How do you get a small helical protein to hold on to a surface that is part charge and part grease? The site in front of us is crowded with lysines and arginines, with a few acidic side chains and exposed aromatic rings among them. Water already serves the charged groups well, so a binder has to offer good partners to any that it buries.

Our target is a bacterial DUF6883 domain-containing protein, possibly just one domain of it: MRLPNGENAIVDIRKLTEYCLNFDDLRGRHKARVFASALGITVANAAEFREQLLHVAATTESAVVGESDAFGQRYVIDFSWTTAEGTAPIRSTWIVLTDEENPRLTSCYVLKRRQDA

We start from this 91-residue minibinder: RRRRRLRRRARRRLQRLYRRYRRSGGDPAGRRRFRAAVAAAIAKFEEMLDELEEEEEEEDENGDEEELEEEIDQLDEIYETLNYILEKLAD

This is the structural model for those sequences.
């Protein structure tokens, strides 16, 4: 499906630079390690990655409806991205908060390669 | 597994606190209790990650790293959701 209001999606760059791509963050350093090794994505190119996430949110046809609860409605978008380092699948997670309309990025990480074929 | 049980318990507690906070009209004490509960839950999961990081120094190739990342992602999703809600309710 399309991500509802995906053209108005919100990606706070600090979610990338301080969490998902931050080698020193206790919660995110595992994600950061894989982003760097699989795709060469680090804080140095976080702005380009943010633009890719916004593009995916605006254009995807493959969003999957996630859990809904008191906080809001969740969605998952898996997409492949190719860089000079390689190609890997990325999972991005989003929420539309209760009483809001626009999806917000909550997390993203590289899915462990199995057989990308 | 122990991490999965901790995650579920923390999530249920946060949802109960959030509902109580909403019913109270969003009073400042309820907001502080809710924020404190979120911080405590995240700290517990960060402690679990520290333990796994020590084990992972040998490079875990069995897929446990993937399961751990999904557990962290679910907690981060709750944390980020709560940050947005608290910011929205800061009037």
């Amino acid at each position: 499906m399309r991500l509802p209001n995906g053209e108005n999606a919100i990606v706070d760059i600090r979610k990338l630079t301080e969490y998902c791509l931050n080698f020193d963050d206790l919660r995110g350093r595992h994600k950061a390690r894989v982003f760097a090794s699989a795709l060469g994505i680090t804080v140095a190119n976080a702005a380009e990655f943010r633009e890719q996430l916004l593009h995916v949110a605006a254009t995807t046809e493959s969003a999957v409806v996630g859990e809904s609860d008191a906080f809001g409605q969740r969605y998952v978008i898996d997409f492949s991205w190719t860089t000079a380092e390689g190609t890997a699948p990325i999972r991005s997670t989003w929420i539309v908060l209760t009483d809001e309309e626009n999806p917000r990025l909550t997390s993203c990480y590289v899915l462990k390669r199995r057989q990308d074929a | 597994r122990r991490r999965r049980r901790l995650r579920r318990r923390a999530r249920r507690r946060l949802q109960r606190l959030y509902r109580r906070y909403r019913r109270s009209g969003g009073d400042p004490a309820g907001r502080r209790r809710f924020r404190a509960a979120v911080a405590a839950a995240i700290a517990k999961f960060e402690e679990m990650l520290d333990e796994l990081e020590e084990e992972e120094e040998e490079e875990d190739e069995n897929g446990d790293e993937e399961e751990l990342e999904e557990e962290i992602d679910q907690l981060d999703e709750i944390y980020e959701t709560l940050n947005y809600i608290l910011e929205k309710l800061a009037d």

Three binder helices meet the site, and each mutant is made from the best binder so far, which I'll call the working design. Every structure and every effect on binding here comes from a computer model's assessment of the interface, and none is measured.

## Mutant 1: Tyr18

We begin on the binder's first helix, with phenylalanine in place of Tyr18, whose ring rests on Ala70 and Phe71 in a target loop. With this mutation, the target is predicted to be engaged about as well as before, so we keep the starting design. Phenylalanine covers the same two residues, which suggests that the hydroxyl adds little.

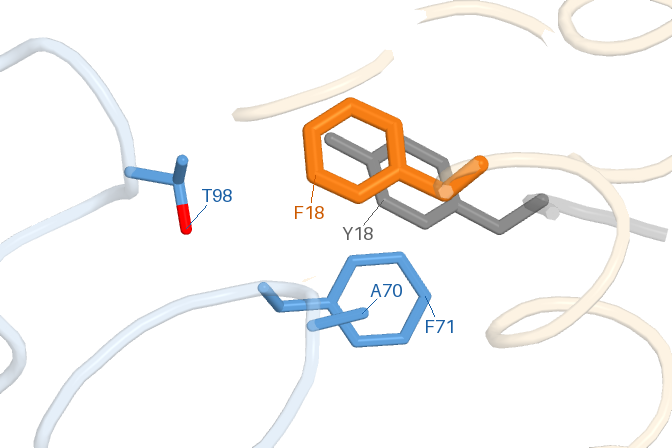
Phenylalanine in place of Tyr18, with the old side chain in gray, the new one in orange, and the target's Ala70, Phe71 and Thr98 in blue. Throughout, dashed lines are the polar contacts of just the one model drawn; the description keeps to bonds found in a majority of the models.

## Mutant 2: Ile72 and Asp73

On the third helix, take phenylalanine in place of Ile72 and arginine in place of Asp73. The isoleucine only grazes the target, while the aspartate hydrogen-bonds to the target's Ser107 and lies against its Tyr109.

If this pair is introduced, binding is expected to improve, and we have a new working design. Phe72 finds no lasting contact, and Arg73 stays against Tyr109. Elsewhere, the binder's Gln15 gains a hydrogen bond to the backbone of target Ala70, its Arg22 pairs with target Asp99, and its Glu80 meets target Thr106. The binder may be settling differently as a whole, but we can't credit either mutation alone.

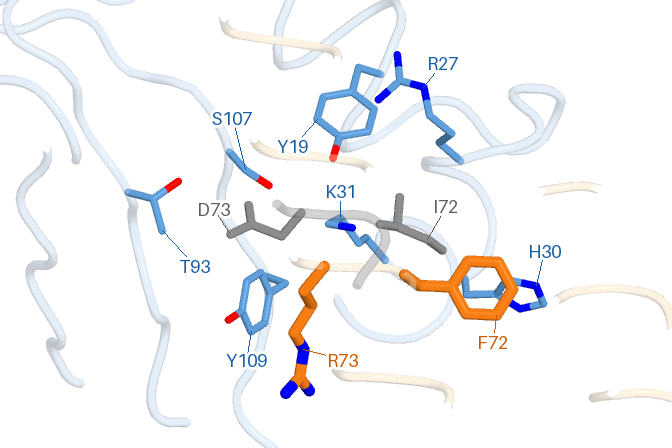
Phenylalanine in place of Ile72 and arginine in place of Asp73, with target residues including Tyr19, Arg27, Ser107 and Tyr109.

## Mutant 3: Arg22 and Glu77

Now consider glutamate in place of Arg22, the partner of the target's Asp99, and tyrosine in place of Glu77, which touches the target's Thr93.

The computed verdict is strongly destabilizing for binding, and the pair is dropped. No reliable binding arrangement emerges, so I can only infer a cause. Glu22 would face a like charge, and a bulky ring at 77 may not fit against the target's strands. Either could be enough.

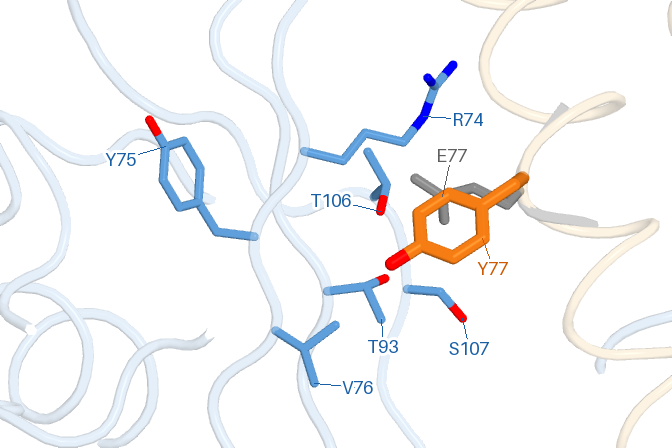
Tyrosine in place of Glu77, with target residues including Arg74, Thr93 and Thr106.

## Mutant 4: Leu49

On the second helix, we have histidine in place of Leu49, which leans on the target's Arg27. The predicted binding call is essentially no change, and leucine stays. Histidine leans on the same arginine, while one hydrogen bond appears elsewhere and another disappears. Apparently either side chain can supply this contact.

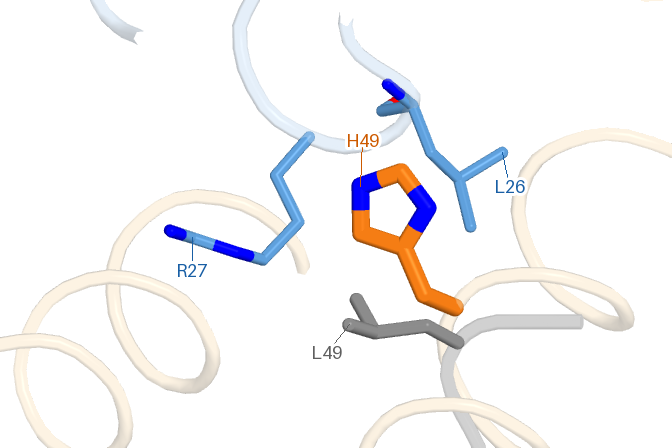
Histidine in place of Leu49, beside the target's Leu26 and Arg27.

## Mutant 5: Leu14 and Phe34

Next come tyrosine in place of Leu14 and tyrosine in place of Phe34. From different helices, the leucine brushes the target's Phe71 and the phenylalanine packs against it.

By the prediction, this mutant probably binds less strongly, so we leave it behind. Its placement is too uncertain for us to read contacts. Added bulk or a buried hydroxyl may disturb the nonpolar packing around Phe71, though we can't tell which tyrosine matters.

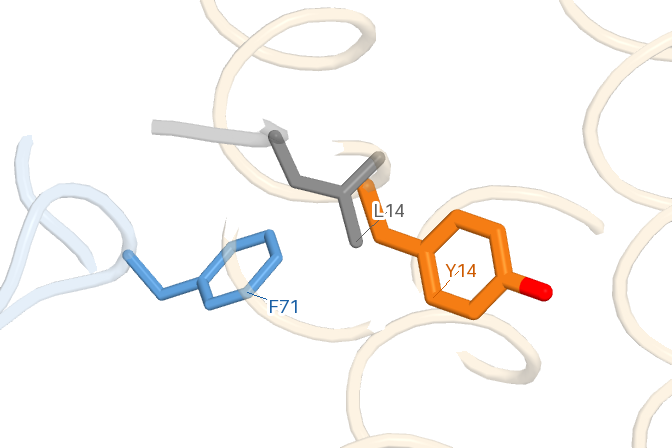
Tyrosine in place of Leu14, near the target's Phe71.

## Mutant 6: Asp76

What about alanine in place of Asp76? This third-helix aspartate touches and hydrogen-bonds to the target's Tyr19, and forms salt bridges with its Arg27 and Lys31.

With alanine there, the modelled engagement is far worse than for the working design, so aspartate stays. The binder can no longer be placed with confidence. A methyl group offers neither charge nor hydrogen bonds, and the likely lesson is that this basic patch needs a carboxylate.

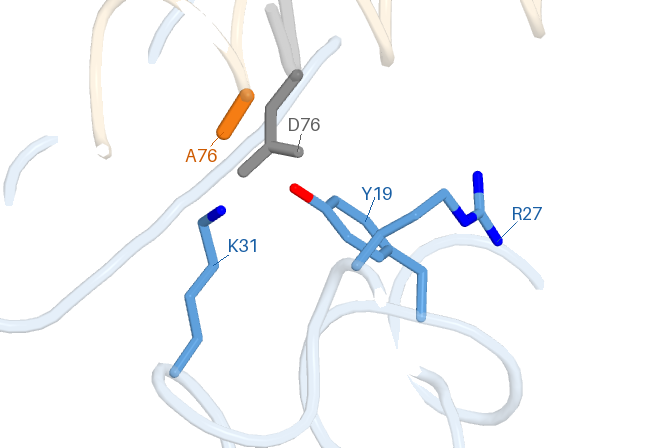
Alanine in place of Asp76, with the target's Tyr19, Arg27 and Lys31.

## Mutant 7: Gln15 and Glu80

Here we have arginine in place of Gln15 and aspartate in place of Glu80. The glutamine lies along the target's Asp69, Ala70 and Phe71, bonding to the Ala70 backbone. The glutamate bridges to the target's Lys15 and Arg27 and also touches its Tyr19 and Thr106.

If both go in, binding is predicted to weaken sharply, and neither is kept. We get no trustworthy complex to inspect. Arginine may be too large for the loop, or the shorter acid may fall short of its partners, and this mutant doesn't separate the two.

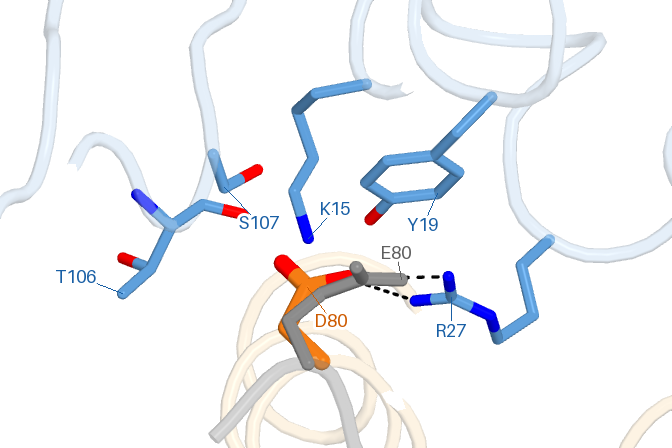
Aspartate in place of Glu80, with target residues including Lys15, Tyr19, Arg27 and Thr106.

## Mutant 8: Ile85

Take threonine in place of Ile85, which meets the target's Phe71 from the third helix. The modelled verdict is destabilizing for binding, and isoleucine remains. The mutant's position on the target is uncertain, but threonine is smaller and more polar, so it plausibly makes a poorer wall for that aromatic ring.

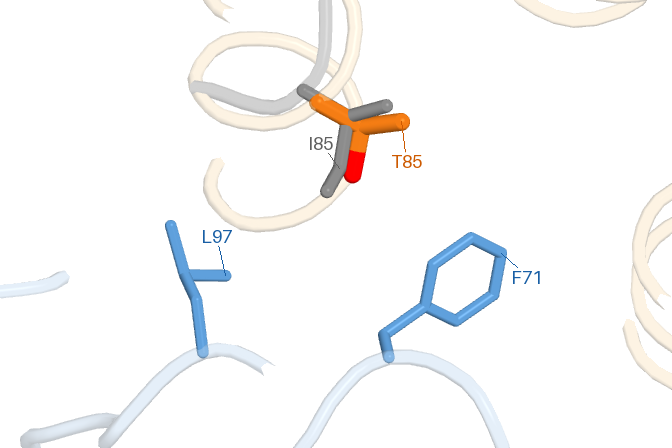
Threonine in place of Ile85, beside the target's Phe71 and Leu97.

## Mutant 9: Arg11

Back on the first helix, we have histidine in place of Arg11. The arginine forms salt bridges with the target's Glu67 and Asp69, and sits close to its positive Arg74.

The computed call is a gain, and His11 joins the working design. It packs against Asp69 and hydrogen-bonds to it, while the binder's Arg73 gains a hydrogen bond to target Tyr109. Relief from repulsion by Arg74 may outweigh the lost salt bridges.

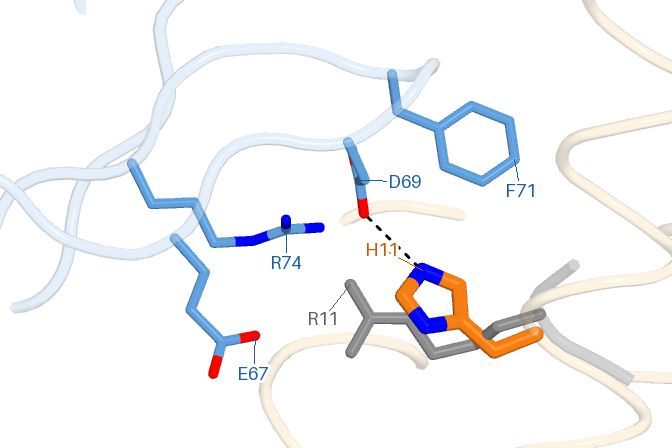
Histidine in place of Arg11, with the target's Glu67, Asp69, Phe71 and Arg74.

## Mutant 10: Thr81

Now comes isoleucine in place of Thr81, a third-helix residue that touches the target's Phe71 and Ile95 and hydrogen-bonds to its Arg74.

This mutant is expected to bind less strongly, so threonine stays. Isoleucine keeps the packing but loses the hydrogen bond. Other contacts shift too: the binder's Tyr84 gains hydrogen bonds, while its His11 and Leu14 lose packing and its Arg73 loses the bond to target Tyr109. My inference is that a hydroxyl suits this boundary between nonpolar and charged surface better than extra carbon does.

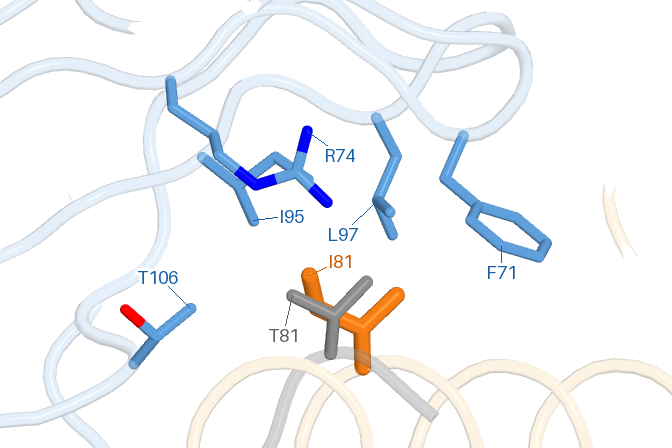
Isoleucine in place of Thr81, with target residues including Phe71, Arg74 and Ile95.

## Mutant 11: Asp76

Consider glutamate in place of Asp76. In the current working design, the aspartate pairs with the target's Lys31 and hydrogen-bonds to its Ser107.

With glutamate there, the target is predicted to be engaged far better, and we carry the mutation forward. Glu76 keeps both interactions and also reaches the target's Tyr19, for packing and a hydrogen bond, although the binder's Glu80 loses its packing on target Lys15. Put this beside the alanine mutant, and it seems the carboxylate matters, with one more methylene letting it serve its partners together.

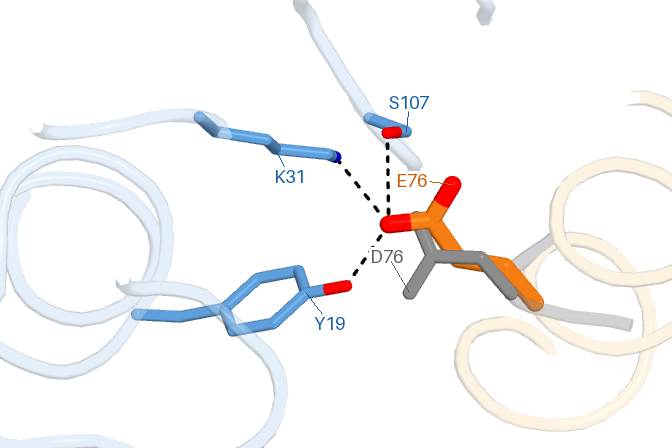
Glutamate in place of Asp76, with the target's Tyr19, Lys31 and Ser107.

## Mutant 12: Asp50 and Glu53

On the second helix, take glutamate in place of Asp50 and threonine in place of Glu53. Asp50 lies against the target's Leu26 and Arg27, forming a salt bridge with the latter, while Glu53 only skims that region.

If we introduce both, the computed binding improves, and this becomes the working design. Glu50 keeps the packing without the salt bridge. Thr53 hydrogen-bonds to the backbone of target Arg27 and rests on target Arg29, and the binder's Tyr79 now meets Arg27 too. A closer fit to this loop may be the reason, but the credit belongs to the pair.

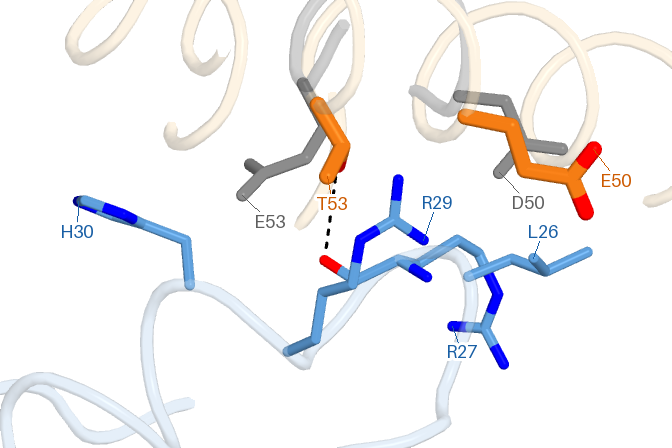
Glutamate in place of Asp50 and threonine in place of Glu53, with the target's Leu26, Arg27, Arg29 and His30.

## Mutant 13: Gln15

Next is glutamate in place of Gln15, which still lies along the target's Asp69, Ala70 and Phe71 and bonds to the Ala70 backbone. The predicted verdict is neutral for binding, and glutamine stays. Glutamate preserves those contacts while bringing a like charge near Asp69, so shape may count for more here than neutrality.

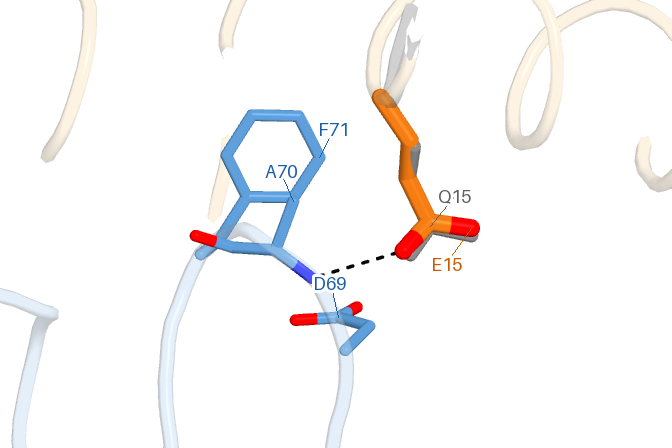
Glutamate in place of Gln15, along the target's Asp69, Ala70 and Phe71.

## Mutant 14: Glu54

Here is a charge reversal on the second helix, lysine in place of Glu54, which hardly reaches the target's Arg29. The modelled call is no real change, and the working design stands. Lysine hardly reaches it either, so the position is probably too peripheral to matter much. Elsewhere, the binder's Phe72 meets target Arg27, and its Glu87 nears the like charge of target Asp12.

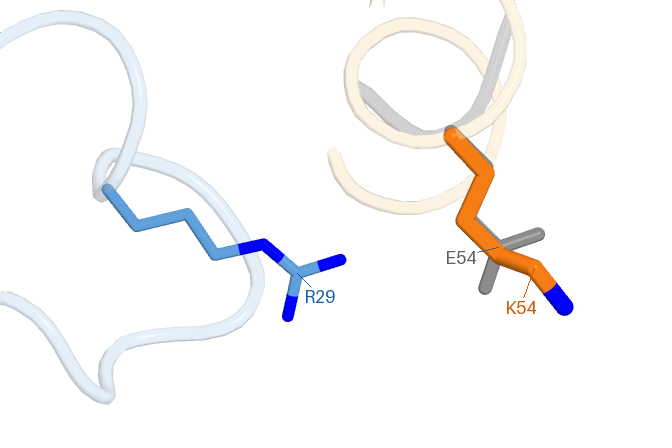
Lysine in place of Glu54, with the target's Arg29.

## Mutant 15: Gln15 and Tyr18

Now combine glutamate in place of Gln15 with phenylalanine in place of Tyr18. Both old residues cover the target's Ala70 and Phe71, and the glutamine also touches its Asp69.

This mutant is expected to bind about as strongly as the working design, and it isn't adopted. Glu15 retains the backbone hydrogen bond but sits near Asp69's charge without packing on it, and Phe18 additionally reaches target Thr98. Ala70 and Phe71 stay covered, which may be why little changes.

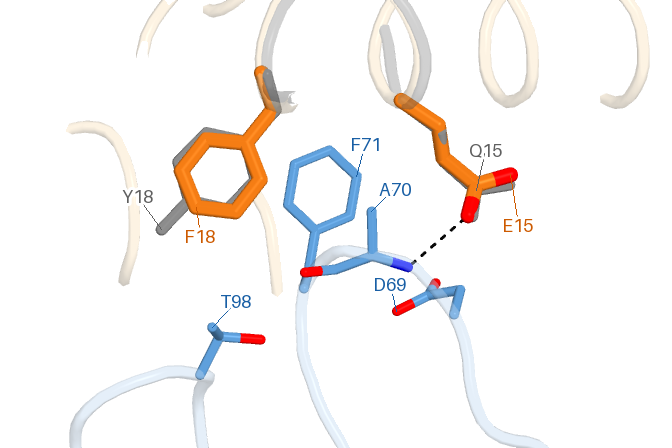
Glutamate in place of Gln15 and phenylalanine in place of Tyr18, with the target's Asp69, Ala70, Phe71 and Thr98.

## Mutant 16: Tyr18

Take phenylalanine in place of Tyr18 alone, now in the current working design, where tyrosine still rests on the target's Ala70 and Phe71. With this mutation, predicted engagement is about the same, so tyrosine stays. The ring keeps both contacts, and the binder's Leu14 regains its touch on Phe71. Again, the hydroxyl looks dispensable.

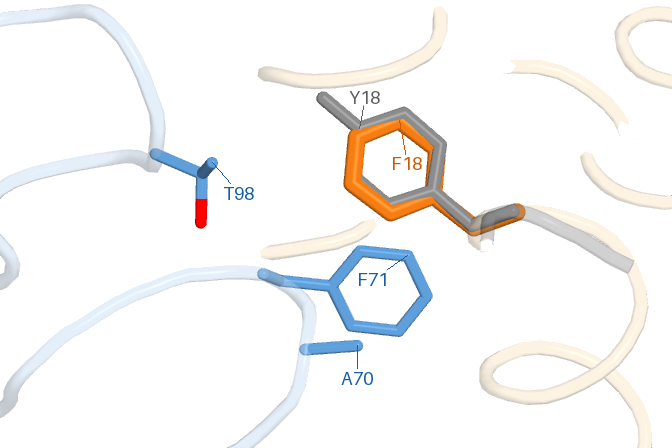
Phenylalanine in place of Tyr18, beside the target's Ala70, Phe71 and Thr98.

## What this target wants

The best design overall is mutant 12: RRRRRLRRRAHRRLQRLYRRYRRSGGDPAGRRRFRAAVAAAIAKFEEMLEELTEEEEEEDENGDEEELEEEFRQLEEIYETLNYILEKLAD

It carries His11, Glu50, Thr53, Phe72, Arg73 and Glu76. Its predicted binding is far better than the starting design's, and its interface is modelled with confidence.

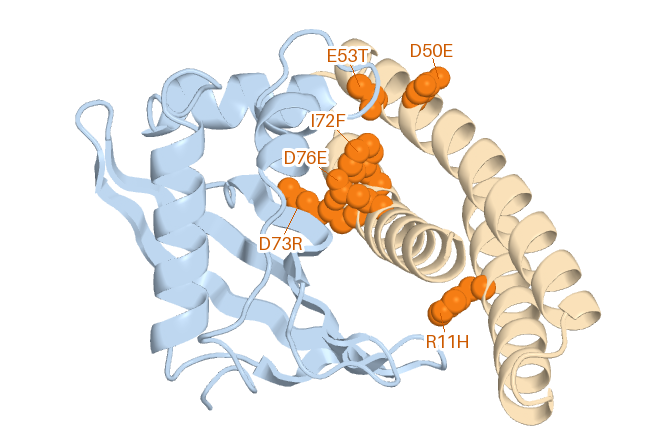
The whole final complex, with the target in pale blue, the binder in pale orange, and side chains that differ from the start as orange spheres.

So what do the predictions favor? First, they favor a largely nonpolar surround for the target's Phe71, built from the binder's Tyr18, Phe34, Leu82 and Ile85. Either ring serves at 18, but threonine at 85 and paired tyrosines at 14 and 34 are disfavored. At the rim, they favor side chains that both pack and hydrogen-bond: histidine over arginine at 11, glutamine or glutamate at 15, and threonine over isoleucine at 81.

Second, they favor acids with enough reach along the third helix. The clearest case is the binder's Glu76, which joins the target's Tyr19, Lys31 and Ser107. Its neighbors Glu77 and Glu80 pair with the target's Arg74 and Lys15, and the binder's Arg22 answers the target's Asp99. Those three look worth preserving, though each was changed only alongside another mutation.

Third, they favor Phe72 with Arg73, and Glu50 with Thr53, each as a pair, while binder positions 49 and 54 tolerate the alternatives tried. Above all, the predictions warn against stripping the carboxylate from position 76, and against making the binder more polar where it encloses the target's Phe71.